Mutating a nanobody against a Leptonema illini protein

The surface this nanobody covers is a patch of loops and short stretches of strand on a transcobalamin-like C-terminal domain-containing protein from Leptonema illini. Methionines, leucines and a proline lie there among aromatic and polar residues.

Target: MQPIRIILTGLIALTLLQCGKEPSAPQTSGEVTVEITGKTLTGTIVSGATLLETMDKLKAAGQIQFEASGTGEMTMVDSLNGQKNEGAGDTKRNWLYAHNGKLSPLGIGQLKLNPGDRITWCFVLWQDRESCK

Starting nanobody: EVKLVESGGGLVQPGGSLRLSCAASGSIFFFRTLGWYRQTPGKQRDLVADITFKGTTTYGDSVKGRFTISRDNTKNTVYLQMNSLKPEDTAVYYCYGATYTNLEYWGQGTQVTVSS

The two are predicted to dock like this:
């Protein structure tokens, strides 16, 4: 009869299994959709994550490239997937985005997301900005 | 729901002073640049002054030394102090804001009239 501490190890394992079944508070997490010129990507977020955090994750995963100036809430996108903003003027195309079908005035560090949200990036002339949905 | 609303326009004699206010209905922090343009009939809008979030200011050549732009972030408001006013300063003054996107927003304008 081997006096293996099987009962103590088994009790500890069973206790850990029982303690591992704790009730967890609901977390508002899920997926967001980021579309860039017809290419649709999916990000995973916890509710209240910023669009900047989501885009940083997509970039780290190699799914997009973007360049930005500033930090945090003062972040502005300079280029997306190698395409730079063209600058001021009626003949210049620049990056805009829609949030759930509505053109957004918020920088990517200012917009907070919820699961199910949809972001559409558009590279358009000013006169065409309302087509970004 | 982003709105810019001007106030403080009116009639003033040459050499007088006027202070314009522009209130942002959302948050002034949405704007990387806030400022003022003015327009006379039949002409394009001209830059009067602007101010960045960090406080860097730019002035049109015709107003340097006479006008001062400032911002009060706690009141979501930008101000234009206009001193030594001239008849040439008569125009509709528009509040203007550029966000941290490529979007620009304009107020409805306020009339400033400088006449004797």
């Amino acid at each position: 009869m081997q006096p293996i501490r099987i009962i103590l190890t088994g009790l500890i394992a069973l206790t850990l299994l029982q303690c591992g079944k704790e009730p967890s508070a609901p977390q508002t997490s899920g997926e967001v959709t980021v579309e860039i010129t017809g290419k649709t990507l999916t990000g995973t977020i916890v509710s209240g994550a910023t669009l900047l955090e989501t885009m940083d994750k997509l970039k780290a995963a190699g799914q997009i490239q973007f360049e930005a100036s500033g930090t945090g809430e003062m972040t502005m996108v300079d280029s997306l997937n190698g395409q730079k903003n063209e600058g001021a003027g009626d003949t210049k195309r620049n990056w805009l985005y829609a949030h759930n079908g509505k053109l957004s005035p918020l920088g990517i560090g200012q917009l907070k997301l919820n699961p199910g949200d949809r972001i559409t990036w558009c590279f358009v002339l000013w006169q065409d900005r309302e087509s970004c949905k | 729901e982003v709105k810019l609303v001007e106030s403080g326009g009116g009639l003033v004699q040459p050499g007088g002073s006027l202070r314009l206010s522009c209130a942002a209905s959302g948050s002034i922090f949405f704007f990387r640049t806030l400022g003022w343009y003015r327009q006379t009939p039949g002409k394009q809008r001209d830059l009067v002054a602007d101010i960045t979030f960090k406080g860097t200011t730019t002035y049109g050549d015709s107003v340097k030394g006479r006008f001062t732009i400032s911002r009060d972030n706690t009141k979501n408001t930008v101000y234009l102090q206009m001193n030594s006013l001239k008849p040439e300063d008569t125009a509709v003054y528009y509040c203007y804001g550029a966000t941290y996107t490529n979007l620009e927003y304009w107020g409805q304008g306020t009339q400033v009239t400088v006449s004797s």

All structures and binding effects here are computed predictions, not measurements. Residues are numbered sequentially along each chain, not by an antibody scheme. Every mutation is in the nanobody, and each variant is compared with its parent, the best design so far.

1. Would mutating tyrosine 100 to lysine, in CDR3, leave the nanobody ahead of its parent or behind it? Result: behind, by prediction. Tyr100 rests against target Met74. Lysine keeps that contact and reaches Met76 and Gly107, but the nanobody's Phe29 loses its backbone hydrogen bond to target Gln110, amid other shifts. A flexible, charged chain may suit these methionines less well than a ring.

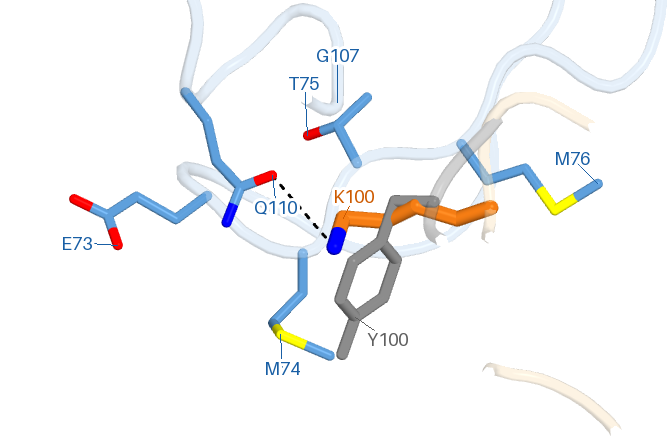
Tyrosine 100 to lysine near target Met74, Met76 and Gly107, with the old side chain gray, the new one orange and target residues blue. Each close-up shows one of several predicted models, with close polar atoms joined by dashes; a bond that most other predictions lack is treated as absent in the text.

2. Is it harmful or helpful to mutate tyrosine 100 to tryptophan and tyrosine 105 to histidine, both in CDR3? Result: very harmful, the prediction suggests. Tryptophan still meets target Met74, but His105 gives up the tyrosine's packing on target Pro105, and the bond to Gln110 disappears. Either the bulkier ring at 100 or the smaller, more polar one at 105 could be responsible.

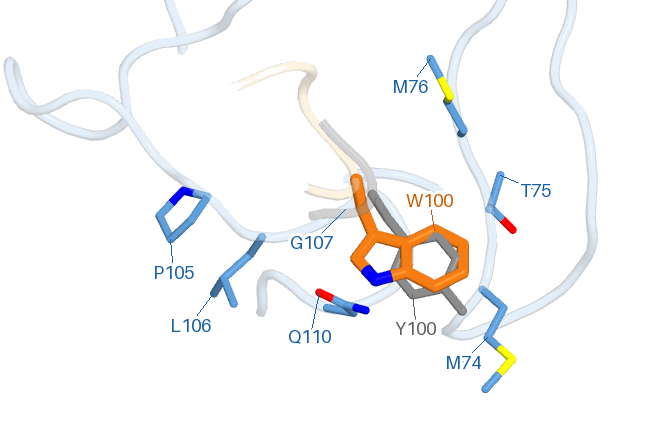
Tyrosine 100 to tryptophan beside target Met74, Thr75 and Met76.

3. How does the nanobody fare with arginine 32 to isoleucine in CDR1 and phenylalanine 53 to isoleucine in CDR2? Result: it is predicted to fall far below the parent. Ile53 retains the contact with target Met74, whereas Ile32 loses arginine's contact with Met76. Arginine's long chain may supply necessary reach, though the pair cannot separate the two effects.

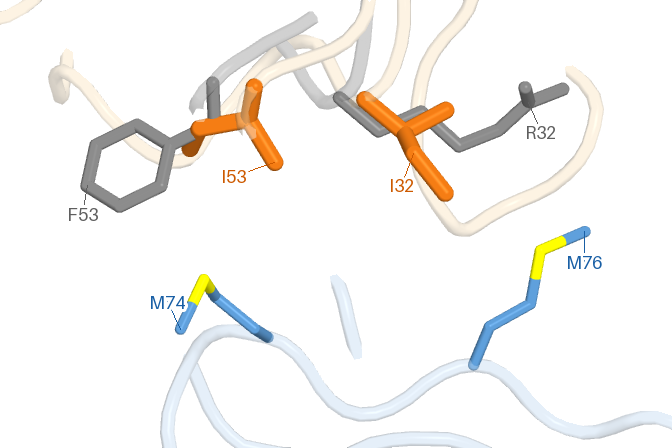
Arginine 32 to isoleucine and phenylalanine 53 to isoleucine, with target Met74 and Met76.

4. Would asparagine 102 to aspartate, in CDR3, strengthen or weaken predicted binding? Result: it weakens it greatly in the model. Asn102 hydrogen-bonds to target Asn85 and the backbone of Trp95, and lies against Asn94. Aspartate holds no stable contact, and the nanobody docks differently. The shape is similar, so the likely trouble is exchanging a hydrogen-bond donor for a negative charge.

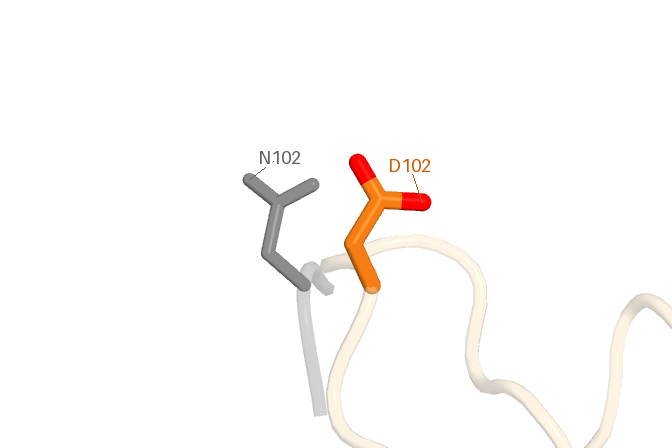
Asparagine 102 to aspartate, with the old binder laid onto the new pose and no target residue near enough to draw.

5. Does leucine 103 to proline, in CDR3, hurt or help? Result: it is predicted to hurt badly. The nanobody's Leu103 nestles among the target's Leu96, Leu103, Pro105 and Trp126. With proline, no reliable binding arrangement emerges. Proline is shorter and constrains the backbone, so it may both vacate this hydrophobic cluster and distort the loop.

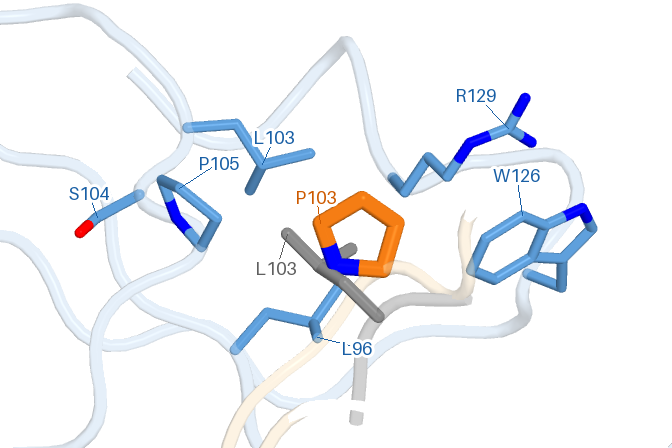
Leucine 103 to proline, laid onto the earlier design's pose, with target Leu96, Leu103, Pro105 and Trp126.

6. What follows from phenylalanine 30 to glutamate in CDR1, together with tyrosine 100 to proline? Result: the variant is expected to underperform the parent by a wide margin. The original rings lie against target Leu106 and Met74, respectively, and the variant cannot be placed with confidence. A charge beside hydrophobic surface and a constrained CDR3 are both plausible causes.

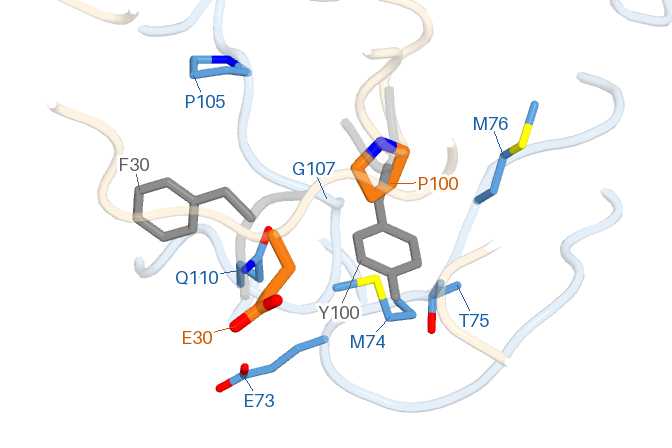
Tyrosine 100 to proline and phenylalanine 30 to glutamate, with target Glu73, Met74, Pro105 and Gln110.

7. With phenylalanine 29 to leucine, in CDR1, is the variant expected to bind better or worse than the parent? Result: better, by prediction. The backbone hydrogen bond to target Gln110 survives, and leucine adds packing against Glu73. That bond needs no ring, and the smaller side chain perhaps settles more easily here. Leu29 is carried forward.

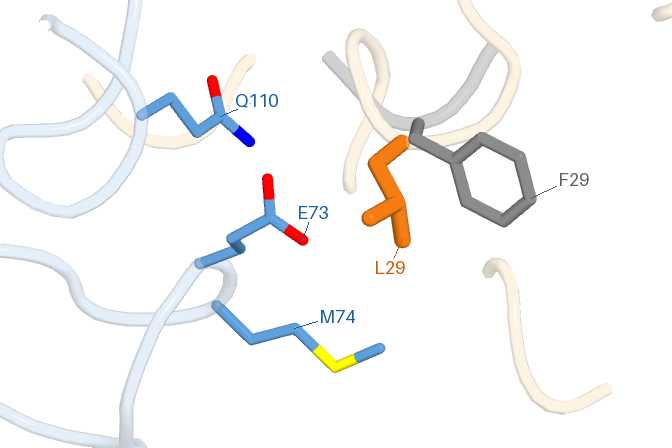
Phenylalanine 29 to leucine beside target Glu73, Met74 and Gln110.

8. Is asparagine 102 to tyrosine with glutamate 104 to proline, both in CDR3, harmful or helpful? Result: severely harmful, according to the computation. In the parent, Asn102 bonds to target Asn85 and Trp95, while Glu104 only grazes Trp126. The variant finds no dependable docking position. Tyrosine may be too large, or proline may bend the loop unfavorably.

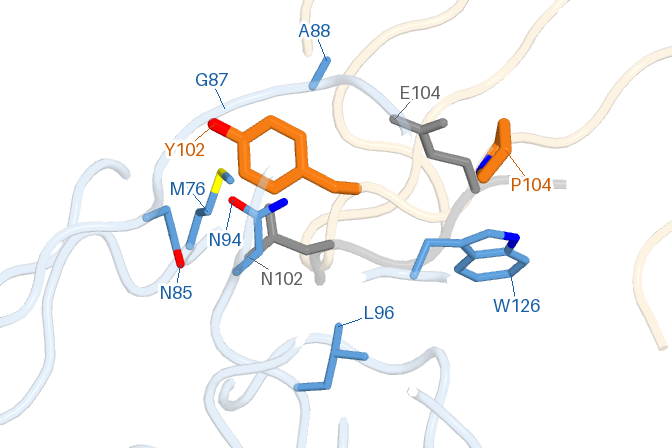
Asparagine 102 to tyrosine and glutamate 104 to proline, with target Asn85, Asn94, Leu96 and Trp126.

9. How does phenylalanine 30 to tyrosine, joined by threonine 99 to phenylalanine in CDR3, compare with the parent? Result: it is predicted to bind less well. Residue 30 leaves target Pro105 and Leu106 for Glu73 and Gln110, hydrogen-bonding to Glu73. Phe99 only brushes Met76 and Pro105, losing threonine's packing on Pro105 and hydrogen bond to its backbone. The new polar contact seemingly cannot repay the losses around that proline.

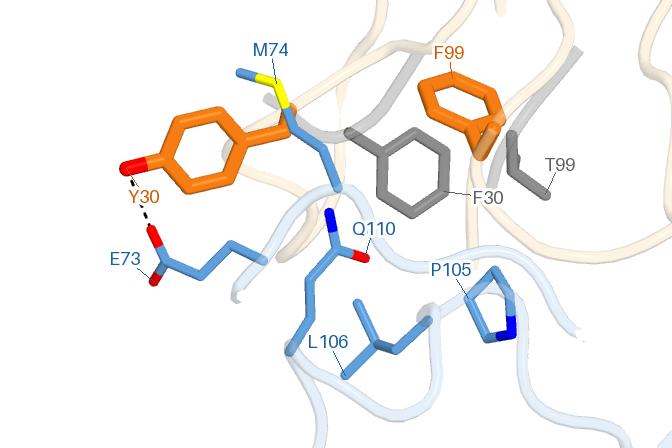
Phenylalanine 30 to tyrosine and threonine 99 to phenylalanine, with target Glu73, Pro105, Leu106 and Gln110.

10. Would lysine 54 to arginine in CDR2, plus tyrosine 100 to phenylalanine, raise or lower the computed affinity? Result: predicted affinity drops sharply. Arg54 loses lysine's contact with target Met74, while Phe100 touches both Met74 and Met76. The nanobody's Thr99 also loses its bond to the target Pro105 backbone. Both mutations are conservative, and the contacts do not readily explain so large a drop.

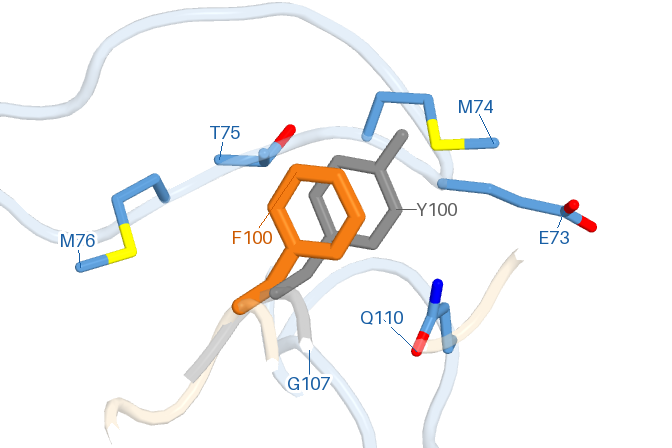
Tyrosine 100 to phenylalanine near target Met74, Met76 and Gly107.

11. Does arginine 32 to glutamine harm or help? Result: it harms predicted binding. Like isoleucine earlier, glutamine fails to hold target Met76, and the nanobody's Asn102 also loses its bond to target Asn85. This single mutation supports a role for arginine, whether through length or charge.

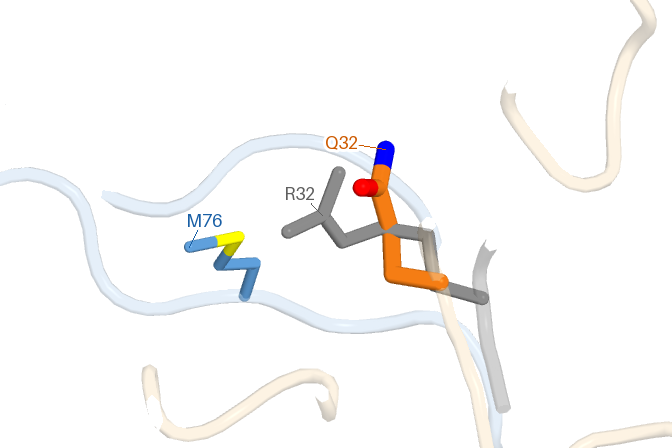
Arginine 32 to glutamine with target Met76.

12. How does asparagine 102 to leucine affect the nanobody? Result: the prediction puts it far behind the parent. Leucine lies against target Met76 and Asn94 but forms neither of asparagine's hydrogen bonds, and the nanobody's Arg32 loses Met76. Taken with aspartate and tyrosine, this suggests that the position prefers a small, neutral, polar side chain.

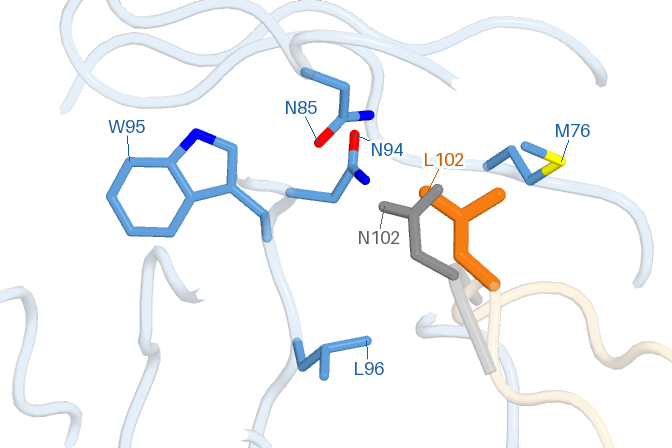
Asparagine 102 to leucine among target Met76, Asn85, Asn94 and Trp95.

13. Would threonine 101 to serine with glutamate 104 to arginine, both in CDR3, do better or worse than the parent? Result: better, in the model. Thr101 leans on target Pro105 and Leu106, whereas serine meets Tyr97 and hydrogen-bonds to the backbones of Ser104 and Pro105. Arg104 packs against target Trp126, which glutamate hardly reached, and arginine generally pairs well with aromatic rings. Either mutation may drive the gain. The nanobody's Asn102 trades its previous contacts for target Met76, so its hydrogen bonds are evidently dispensable in this setting. Both mutations are kept.

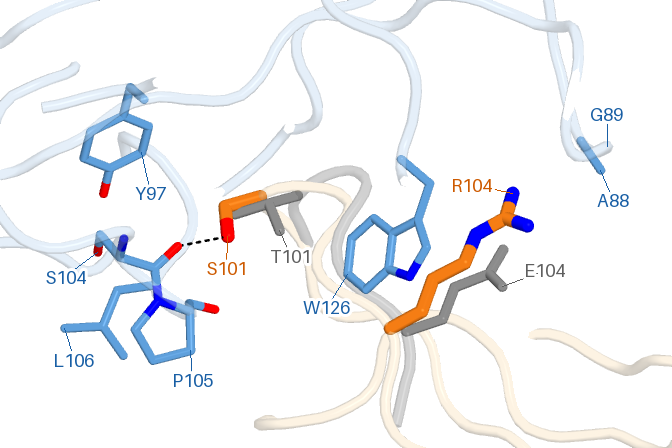
Threonine 101 to serine and glutamate 104 to arginine, with target Tyr97, Ser104, Pro105 and Trp126.

14. Is phenylalanine 30 to isoleucine with tyrosine 100 to phenylalanine harmful or helpful? Result: helpful, the prediction suggests. Ile30 only skims target Pro105, Leu106 and Gln110, where the ring pressed on Pro105, and Phe100 stays on Met74. The nanobody's framework Val2 now contacts Pro105, while its Lys54 leaves Met74. These shifts do not clearly explain the gain. Phe100 also appears in variant 10, so its value may depend on the accompanying mutations. Both mutations pass to the new parent.

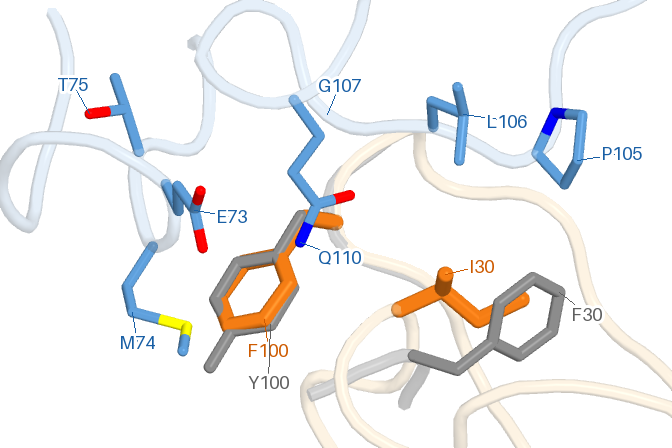
Tyrosine 100 to phenylalanine and phenylalanine 30 to isoleucine, with target Met74, Pro105, Leu106 and Gln110.

15. How does leucine 103 to glutamate compare with the parent? Result: it is expected to bind far more weakly. Glutamate still touches the target's Leu103 and Pro105 but loses Leu96, Ser104 and Trp126. The nanobody's Asn102 regains its bond to the target Trp95 backbone without rescuing the variant. As with proline, removing leucine seems to leave the hydrophobic cluster poorly filled, here with a charge beside it.

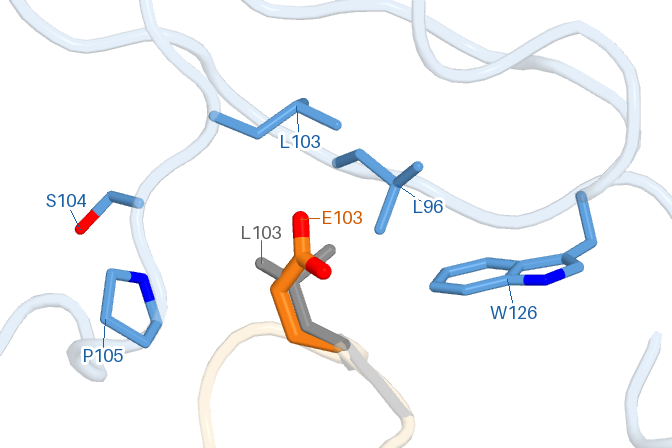
Leucine 103 to glutamate among target Leu96, Leu103, Pro105 and Trp126.

The best design is variant 14, carrying Leu29, Ile30, Phe100, Ser101 and Arg104. It is predicted to bind far better than the starting nanobody, with a confidently modelled interface.

Final nanobody: EVKLVESGGGLVQPGGSLRLSCAASGSILIFRTLGWYRQTPGKQRDLVADITFKGTTTYGDSVKGRFTISRDNTKNTVYLQMNSLKPEDTAVYYCYGATFSNLRYWGQGTQVTVSS

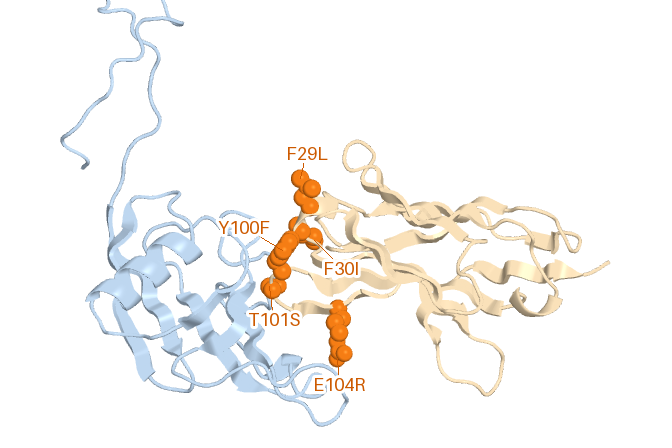
The final complex, with the target pale blue, the nanobody pale orange and side chains that differ from the start as orange spheres.

What does this target want from a binder? The predictions favor leucine at nanobody position 103, set among target Leu96, Leu103, Pro105 and Trp126. They favor surrounding target Pro105 with the nanobody's Val2, Thr99 and Tyr105, with small hydroxyl-bearing residues at 99 and 101 bonding to the target backbone, and with arginine at 104 against Trp126. Target Met74 is best covered by phenylalanines at 53 and 100, and Met76 by a long arginine at 32 and a neutral asparagine at 102. In CDR1, aliphatic residues at 29 and 30 do well, with the backbone of 29 bonded to target Gln110.

The predictions argue against charge at 100, 102 or 103, leucine at 102, shorter side chains at 32, and prolines in CDR3. Several of these preferences rest on paired mutations and are correspondingly less certain.